# Shaping a minibinder against a small RNA 2'-O-methyltransferase

The target is a small RNA 2'-O-methyltransferase from Pseudomonadota, or possibly one domain of it. Its binding site combines a hydrophobic patch on helices with neighbouring loops.

Target sequence: MTGWLHAQRLDAVRDVIRDRHARSVLDLGCGDGDLLVRIARENGVERVVGIDVCARSLERLRARLDADGPPHATVEILHASLLDAPDRLCGFDCAVLVETIEHLDAGRLGAFERAILGRLRPSTVVVTTPNAEFNALLGVPAHRFRHPDHHFEWDRARFRRWARGAAGRHGYHVGCFDIAGCHPQLGGASQMAVFDLSAPDTGRRTDEADGDHVDDVDVGR

Starting 66-residue minibinder: MTESDKITVRFLVKRMKRLFSKVENSKKKKSKYENYRKWESAADEFFKFISKLGDSDFPFIDKAVA

Predicted starting complex, target first:
């Protein structure tokens, strides 16, 4: 059963997939498929690949897919580390990492960043992770993590600093958003970064003074 | 915010904090994850309840969780 806060995380991610008109989606850390089965039924999504290291979770996902009947999208499930996703998965429209990075050692974030943003280079990458500022509202004492398996939980300033740095290193644009609940000062229970290779179409604040197009189609973006 | 709402908020917060304390005090991995799921469910119930309240109610909510 999808919990109330988690359903909001999934809805936020699905909104990005729809808004970008993604046809191919990587679900990196797909678990038992709470998100993946929803993505596979999104209008316009033609291909979904789910990757997770946990065989038991993938067994439940395969059973769920069998019970639900075939979606229109093709679905492939890989038992592998998300950091070792095969090269044939390069250039997908969208990759999503929902509540996944906090399970990595912080020292491995560079490898994650290079594998996803450097090597696979999806047109859009969506990352969600806990917002540590929200922990008090969840009854979690200071200096504690929400989940026994979390290796870190970041406040919004730390996550946004990482996201902007990662985007700059790999030629992406990035926006950060509060998701999963709402507090006027503390944000949401989770935070989301959306990386795009192409600049977002609306809200441009620069370079509208002349007709020349100064953006380029960059091979490293 | 009704007085009934305030009683409910205090009850849900107290239960959520108690369950998280059980997660922290669990000695075995099986018990720790079982208590985590109970805490997660309690947190969901709390946030589902307060989602029906307005922004002006957050000072009371913040005080209750403090």
């Amino acid at each position: 059963m999808t919990g109330w806060l988690h359903a909001q995380r999934l809805d936020a991610v699905r909104d990005v997939i729809r808004d970008r008109h993604a046809r191919s989606v990587l679900d990196l850390g797909c678990g038992d498929g709470d998100l993946l089965v929803r993505i596979a039924r999104e209008n316009g999504v033609e291909r979904v690949v789910g990757i997770d290291v946990c065989a038991r979770s993938l067994e439940r996902l395969r059973a769920r897919l069998d019970a639900d009947g075939p979606p229109h999208a093709t679905v492939e499930i890989l038992h592998a580390s998300l950091l070792d996703a095969p090269d044939r998965l390069c250039g997908f429209d969208c990759a999503v990492l929902v509540e996944t990075i906090e399970h990595l050692d912080a020292g491995r974030l560079g490898a994650f960043e290079r594998a996803i943003l450097g090597r696979l280079r999806p047109s859009t990458v969506v990352v969600t992770t806990p917002n540590a500022e929200f922990n008090a509202l969840l009854g979690v004492p200071a200096h504690r993590f929400r989940h026994p398996d979390h290796h870190f939980e970041w406040d919004r300033a730390r996550f946004r600093r990482w996201a902007r740095g990662a985007a700059g290193r790999h030629g992406y644009h990035v926006g950060c958003f509060d998701i999963a609940g709402c507090h006027p000062q503390l944000g949401g229970a989770s935070q989301m970064a959306v990386f795009d290779l192409s600049a977002p179409d609306t809200g441009r604040r620069t370079d509208e003074a002349d007709g020349d197009h100064v953006d380029d189609v960059d091979v490293g973006r | 915010m009704t007085e009934s709402d305030k009683i409910t908020v205090r009850f849900l917060v107290k239960r959520m904090k108690r369950l998280f304390s059980k997660v922290e005090n669990s000695k075995k991995k099986k018990s720790k994850y079982e208590n985590y799921r109970k805490w997660e469910s309690a947190a969901d119930e709390f946030f589902k309840f307060i989602s029906k309240l307005g922004d002006s109610d957050f000072p009371f909510i913040d005080k209750a969780v403090a």

The target's patch comprises Trp4, Leu5, Phe134, Leu137 and Leu138. One target loop spans Gly139 to Asp149, and another presents His183 and Pro184. All structures and binding effects here are computed predictions, not experimental measurements. Substitutions are always in the binder, each variant being made from the best design so far.

## The Gly139–Asp149 loop and the adjoining patch

What is the binding consequence of tryptophan in place of Phe20? Reduced binding is predicted. Both rings rest against target Val140, Pro141 and Arg146, so the larger one finds no new partner and may simply fit less comfortably.

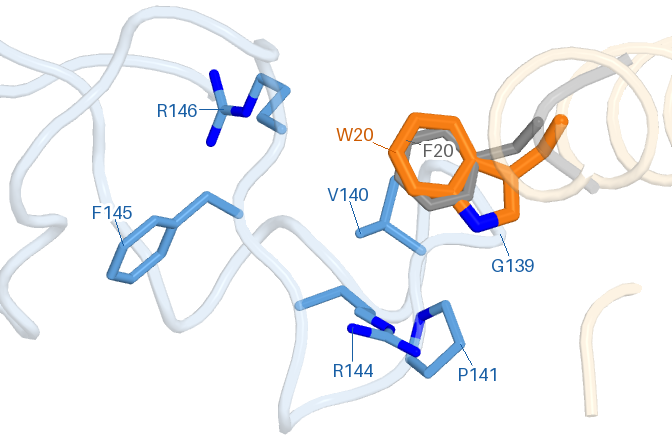
Tryptophan (orange) in place of Phe20 (gray), with target Gly139, Val140, Pro141, Arg144, Phe145 and Arg146 (blue). The close-ups each come from a single predicted structure, whose polar contacts are dashed; the discussion ignores those that don't recur across predictions.

In what direction, if any, would proline in place of Tyr36 move binding? Sharply downward, in the prediction. Tyrosine lies against target Arg146, His147 and Pro148, whereas proline makes no lasting contact. Binder Lys32 and Tyr33 also lose target Pro148, and Tyr33 its hydrogen bond to target Asp149. Proline probably distorts the binder's second helix.

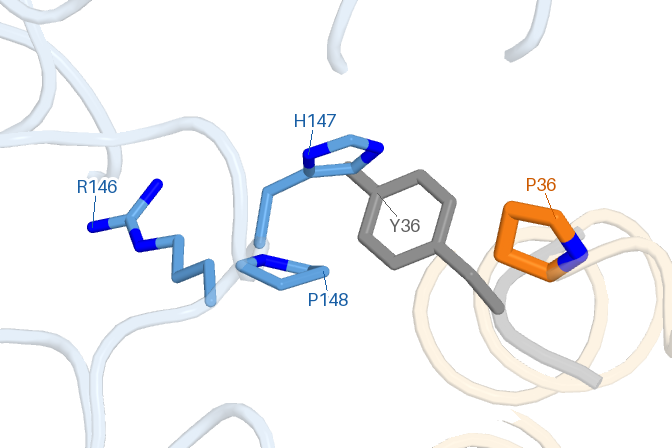
Proline in place of Tyr36, with target Arg146, His147 and Pro148.

How does affinity respond to isoleucine in place of Tyr36, lysine in place of Asp44, leucine in place of Phe46 and histidine in place of Asp62? Predicted affinity decreases greatly, and no reliable bound arrangement emerges. Tyr36 had met the target loop, Asp44 had hydrogen-bonded to the backbone of target Trp4 and Leu5, and Asp62 to target His183, while Phe46 only grazed the patch. Lysine cannot accept hydrogen bonds as aspartate does, but no single substitution can be blamed.

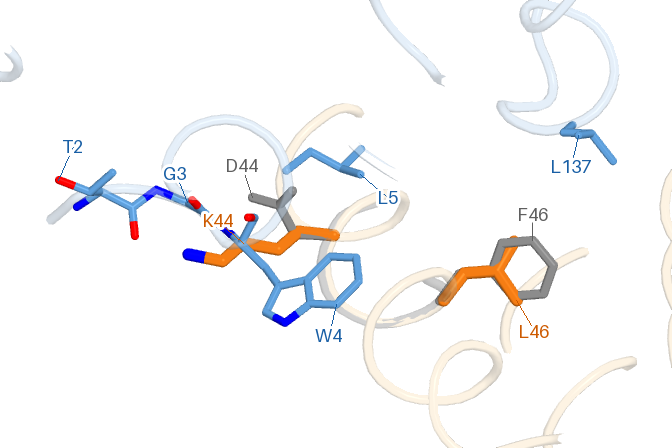
Lysine in place of Asp44 and leucine in place of Phe46, overlaid on the earlier design's pose, with target Thr2, Gly3, Trp4, Leu5 and Leu137.

What do valine in place of Tyr36, glutamate in place of Ala43, asparagine in place of Asp44 and glutamate in place of Asp62 do to affinity? They are predicted to reduce it greatly, leaving the binder's placement uncertain. Losing the ring at 36, altering both aspartates or putting charge near target Leu138, which Ala43 brushed, could each contribute.

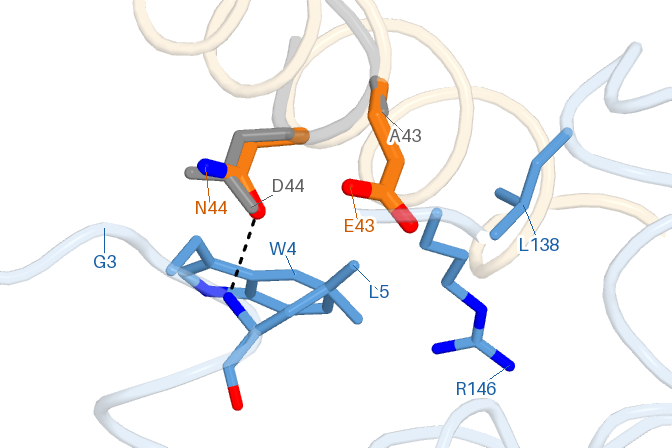
Asparagine in place of Asp44 and glutamate in place of Ala43, with target Gly3, Trp4, Leu5, Leu138 and Arg146.

What follows for binding from histidine in place of Tyr36, aspartate in place of Arg37, tyrosine in place of Trp39 and glutamate in place of Lys48? Enhanced binding is predicted, and this replaces the starting design as the best design so far. His36 stays against target His147 and Pro148 and hydrogen-bonds to the Arg146 backbone. Tyr39 keeps tryptophan's hydrogen bond to the target Leu138 backbone but sheds its packing. Position 48 still meets target Trp4, and 37 still has no stable partner. Binder Lys17 and Tyr33 gain target Gly139 and His147, respectively. The credit belongs to the four together.

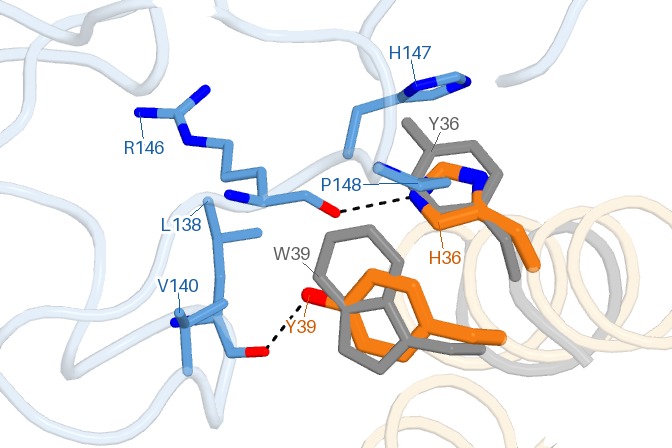
Histidine in place of Tyr36 and tyrosine in place of Trp39, with target Leu138, Val140, Arg146, His147 and Pro148.

Which way does binding move with tyrosine in place of each of Lys32, Glu48 and Val65, and asparagine in place of Tyr33? Downward, as modelled. Tyr32 and Tyr65 add hydrogen bonds to target His147 and the Leu137 backbone, and Tyr48 keeps target Trp4. However, Asn33 gives up tyrosine's hold on target His147, Pro148 and Asp149, and binder Lys17, Phe20 and His36 each lose a loop interaction. These losses seem to outweigh the new bonds.

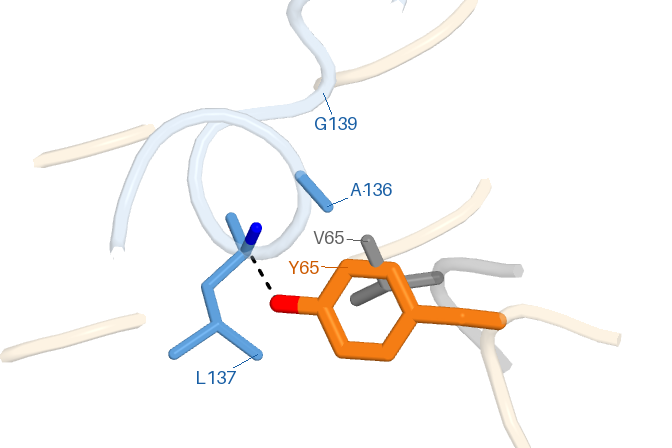
Tyrosine in place of Val65, with target Ala136, Leu137 and Gly139.

## Trp4, Leu138 and the flanking loops

What is the effect on affinity of phenylalanine in place of Ser51? Computed affinity decreases. Serine touches only target Trp4, while phenylalanine also reaches Gly181 and Cys182. The added contacts do not explain the decline, though a ring may crowd this spot.

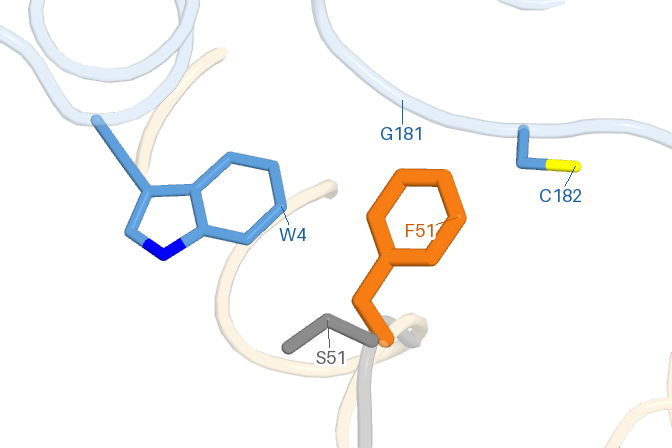
Phenylalanine in place of Ser51, with target Trp4, Gly181 and Cys182.

What do isoleucine in place of Lys32 and tyrosine in place of each of Glu24, Phe46 and Phe58 do to affinity? They leave predicted affinity about where it is and are not kept. Tyr24 forfeits the salt bridge to target Arg144 but reaches Pro148 and hydrogen-bonds to the Phe145 backbone. Tyr58 bonds to the backbone of target Cys182, while positions 32 and 46 keep their partners. Elsewhere, some packing is gained, but binder Tyr33 and His36 lose target Pro148. The changes may cancel.

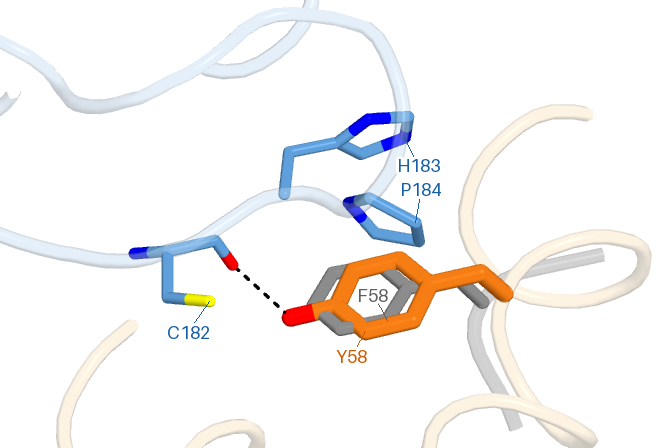
Tyrosine in place of Phe58, with target Cys182, His183 and Pro184.

What does isoleucine in place of Tyr39 mean for binding? Greatly reduced binding is predicted, with no dependable complex. Tyrosine, like tryptophan before it, donates a hydrogen bond to the backbone of target Leu138. Isoleucine has neither the donor nor the reach, which plausibly explains the loss.

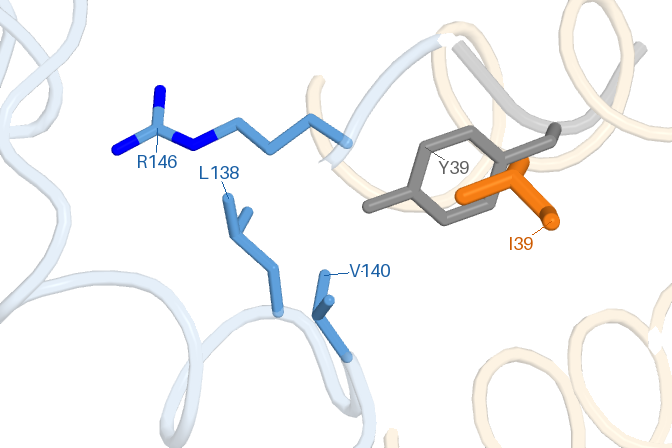
Isoleucine in place of Tyr39, with target Leu138, Val140 and Arg146.

In what direction would binding go with methionine in place of Glu24, phenylalanine in place of Tyr33, tyrosine in place of Ser51 and glutamine in place of Ile61? Steeply downward, by prediction. Met24 and Phe33 still touch the loop but cannot form the salt bridge to target Arg144 or the hydrogen bond to target Asp149. Tyr51 stays on target Trp4, and Gln61 remains peripheral. Binder Asp62 also loses its bond to target His183, and Val65 its contact with target Leu137. Lost polar pairing may matter, but no cause is isolated.

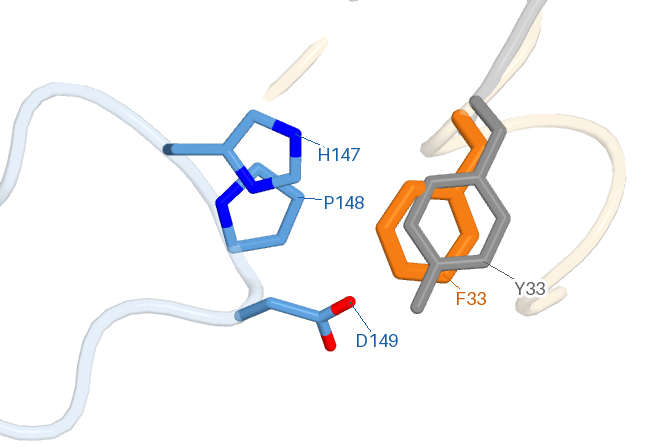
Phenylalanine in place of Tyr33, with target His147, Pro148 and Asp149.

How does isoleucine in place of Lys17 affect affinity? No discernible effect is predicted, so lysine stays. Lysine leans on target Gly139, which isoleucine only skims, suggesting that this contact contributes little.

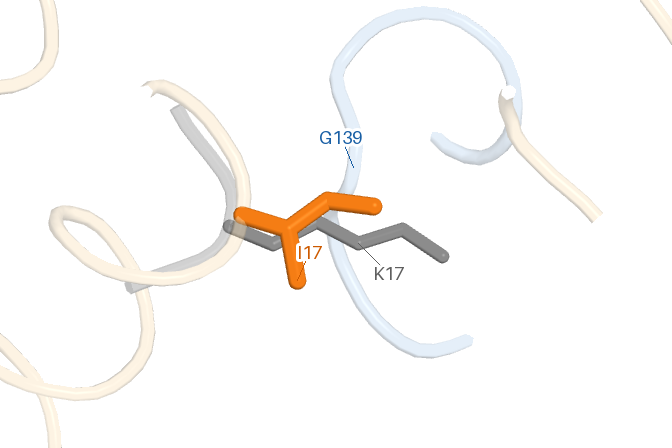
Isoleucine in place of Lys17, with target Gly139.

What does phenylalanine in place of Met16 do to affinity? It reduces modelled affinity greatly. Both side chains meet target Leu138, but binder Lys17 now loses target Gly139, and Phe20 loses target Arg146. The rigid ring may displace the first helix where flexible methionine fits.

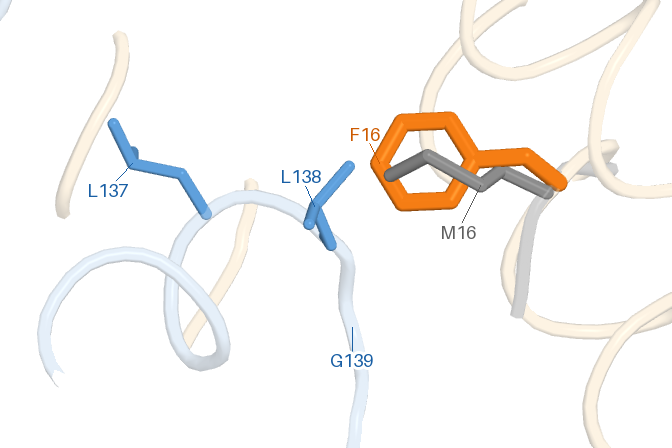
Phenylalanine in place of Met16, with target Leu137, Leu138 and Gly139.

## Leu137 and the loops on either side

What is the consequence for binding of tyrosine in place of Phe58 alone? Essentially unaltered binding is predicted, so phenylalanine stays. The ring keeps target His183 and Pro184 and adds a hydrogen bond to the Cys182 backbone, which may only repay the cost of leaving water.

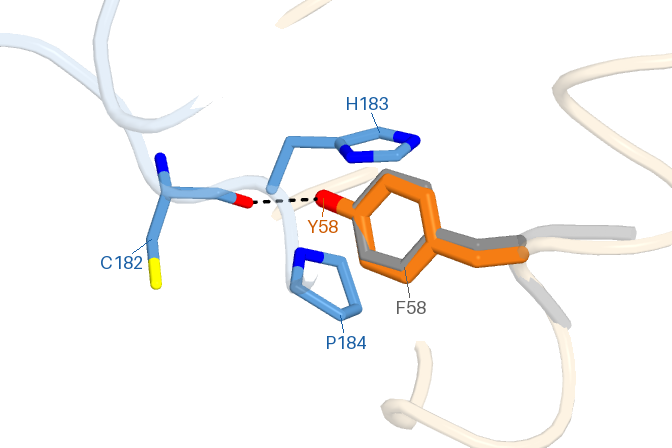
Tyrosine in place of Phe58, beside target Cys182, His183 and Pro184.

Which way, if any, would tryptophan in place of Phe58 move binding? Upward, in the prediction, making this the best design so far. Tryptophan retains target His183 and Pro184 and extends to Leu137, probably burying more nonpolar surface than either smaller ring.

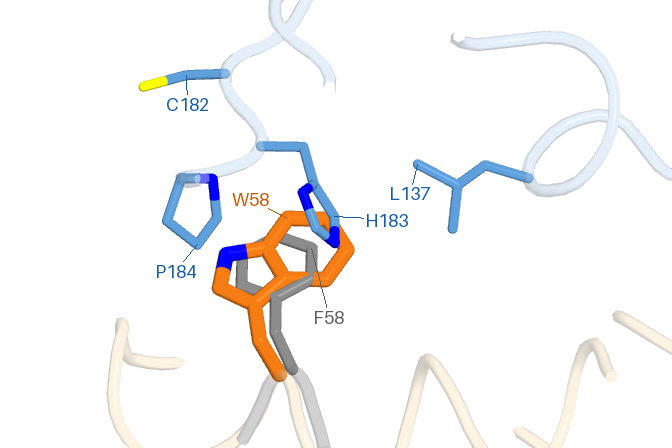
Tryptophan in place of Phe58, with target Leu137, Cys182, His183 and Pro184.

How is affinity affected by alanine in place of Lys17, methionine in place of Phe20, phenylalanine in place of Tyr33 and lysine in place of Glu40? Expected affinity decreases greatly, and the binder has no convincing placement. The original residues all face one target loop: Lys17 at Gly139, Phe20 at Val140, Pro141 and Arg146, Tyr33 at His147 to Asp149, and Glu40 marginally at His147. Disturbing them together may loosen that grip.

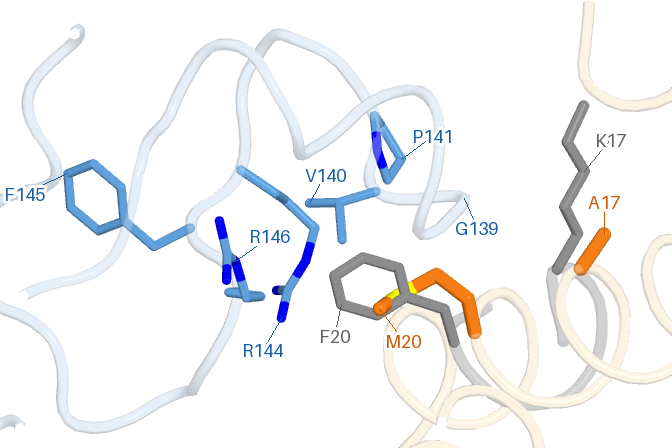
Methionine in place of Phe20 and alanine in place of Lys17, with target Gly139, Val140, Pro141, Arg144, Phe145 and Arg146.

## The hydrophobic patch and its rim

What results for binding from methionine in place of Phe47? Enhanced binding is predicted, and the variant becomes the best design so far. Methionine keeps target Trp4, Leu5, Phe134 and Leu138 but drops Leu137. Contacts alone do not explain the gain; a flexible chain may settle into the patch more easily.

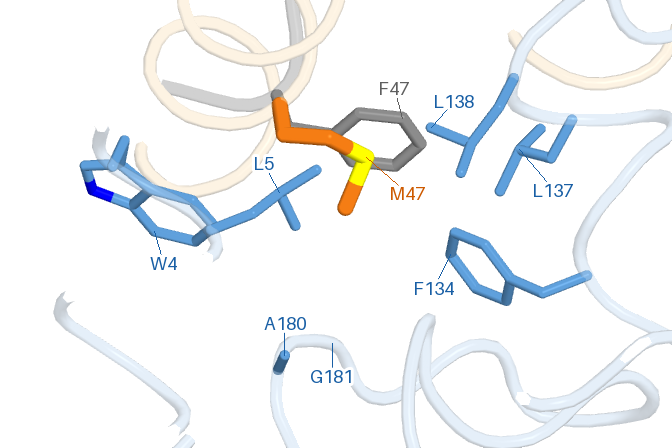
Methionine in place of Phe47, with target Trp4, Leu5, Phe134, Leu137, Leu138, Ala180 and Gly181.

Where would tryptophan in place of Glu48 move binding? Predicted binding stays about put, and glutamate remains. Either residue touches target Trp4. Binder Asp44 gains a bond to that residue's backbone, and Phe46 and Met47 gain target Leu137, without evident benefit.

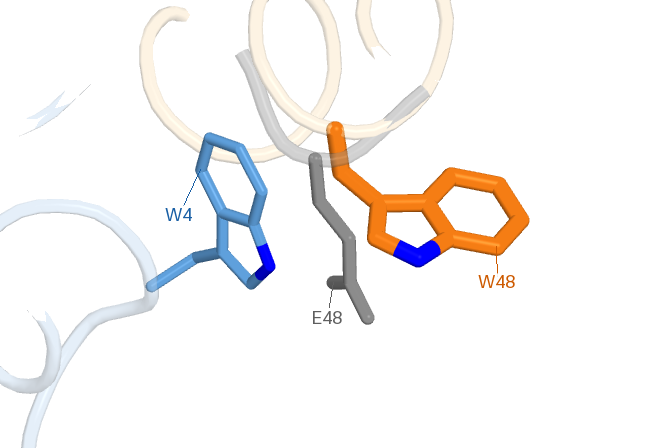
Tryptophan in place of Glu48, with target Trp4.

What effect does methionine in place of Asp62 have on affinity? None is discernible in the prediction, so aspartate stays. Methionine loses the hydrogen bond to target His183 and only brushes it, Leu137 and Leu186. Binder Asp44, Phe46 and Met47 make the same gains as in the preceding variant, so the bond may be dispensable or compensated.

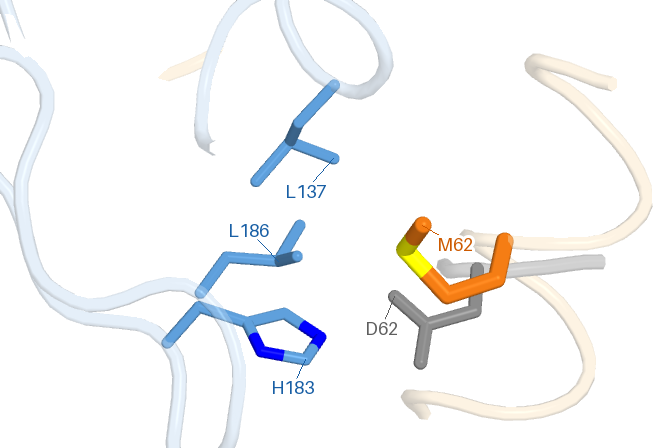
Methionine in place of Asp62, with target Leu137, His183 and Leu186.

## The whole interface

The best design overall carries His36, Asp37, Tyr39, Met47, Glu48 and Trp58. It is predicted to bind far better than the start, through a confidently modelled interface that also includes a salt bridge from binder Asp55 to target Arg221.

Final sequence: MTESDKITVRFLVKRMKRLFSKVENSKKKKSKYENHDKYESAADEFMEFISKLGDSDWPFIDKAVA

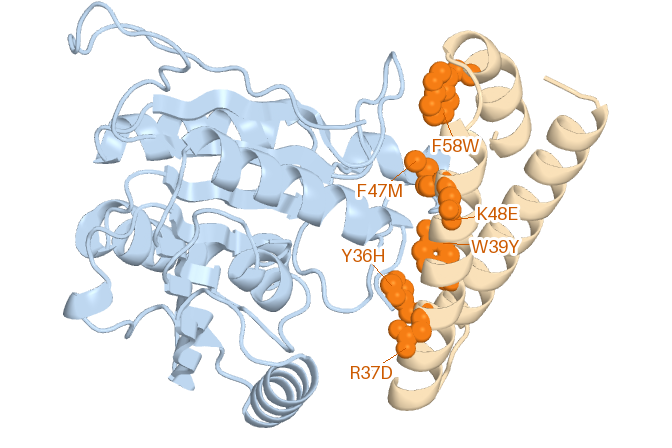
The final complex, with the target pale blue, the binder pale orange and side chains that differ from the start as orange spheres.

At the target's hydrophobic patch, the predictions favor flexible methionine over phenylalanine at binder positions 16 and 47, a small residue at 51, and tryptophan at 58 to span target Leu137, His183 and Pro184. Binder Asp44 bonds to the target backbone nearby, though it is never changed alone.

Along the Gly139–Asp149 loop, they favor phenylalanine at binder position 20 and rings that can hydrogen-bond: Tyr33 to target Asp149, His36 to the target Arg146 backbone, and Tyr39 to the adjoining target Leu138 backbone. Support for Tyr33 and His36 comes only from combined substitutions.

Binder positions 17, 48 and 62 tolerate the single substitutions tried. The predictions discourage proline at 36, isoleucine at 39, added bulk at 16, 20 or 51, and stripping several loop contacts at once. An extra contact or hydrogen bond does not by itself ensure better predicted binding.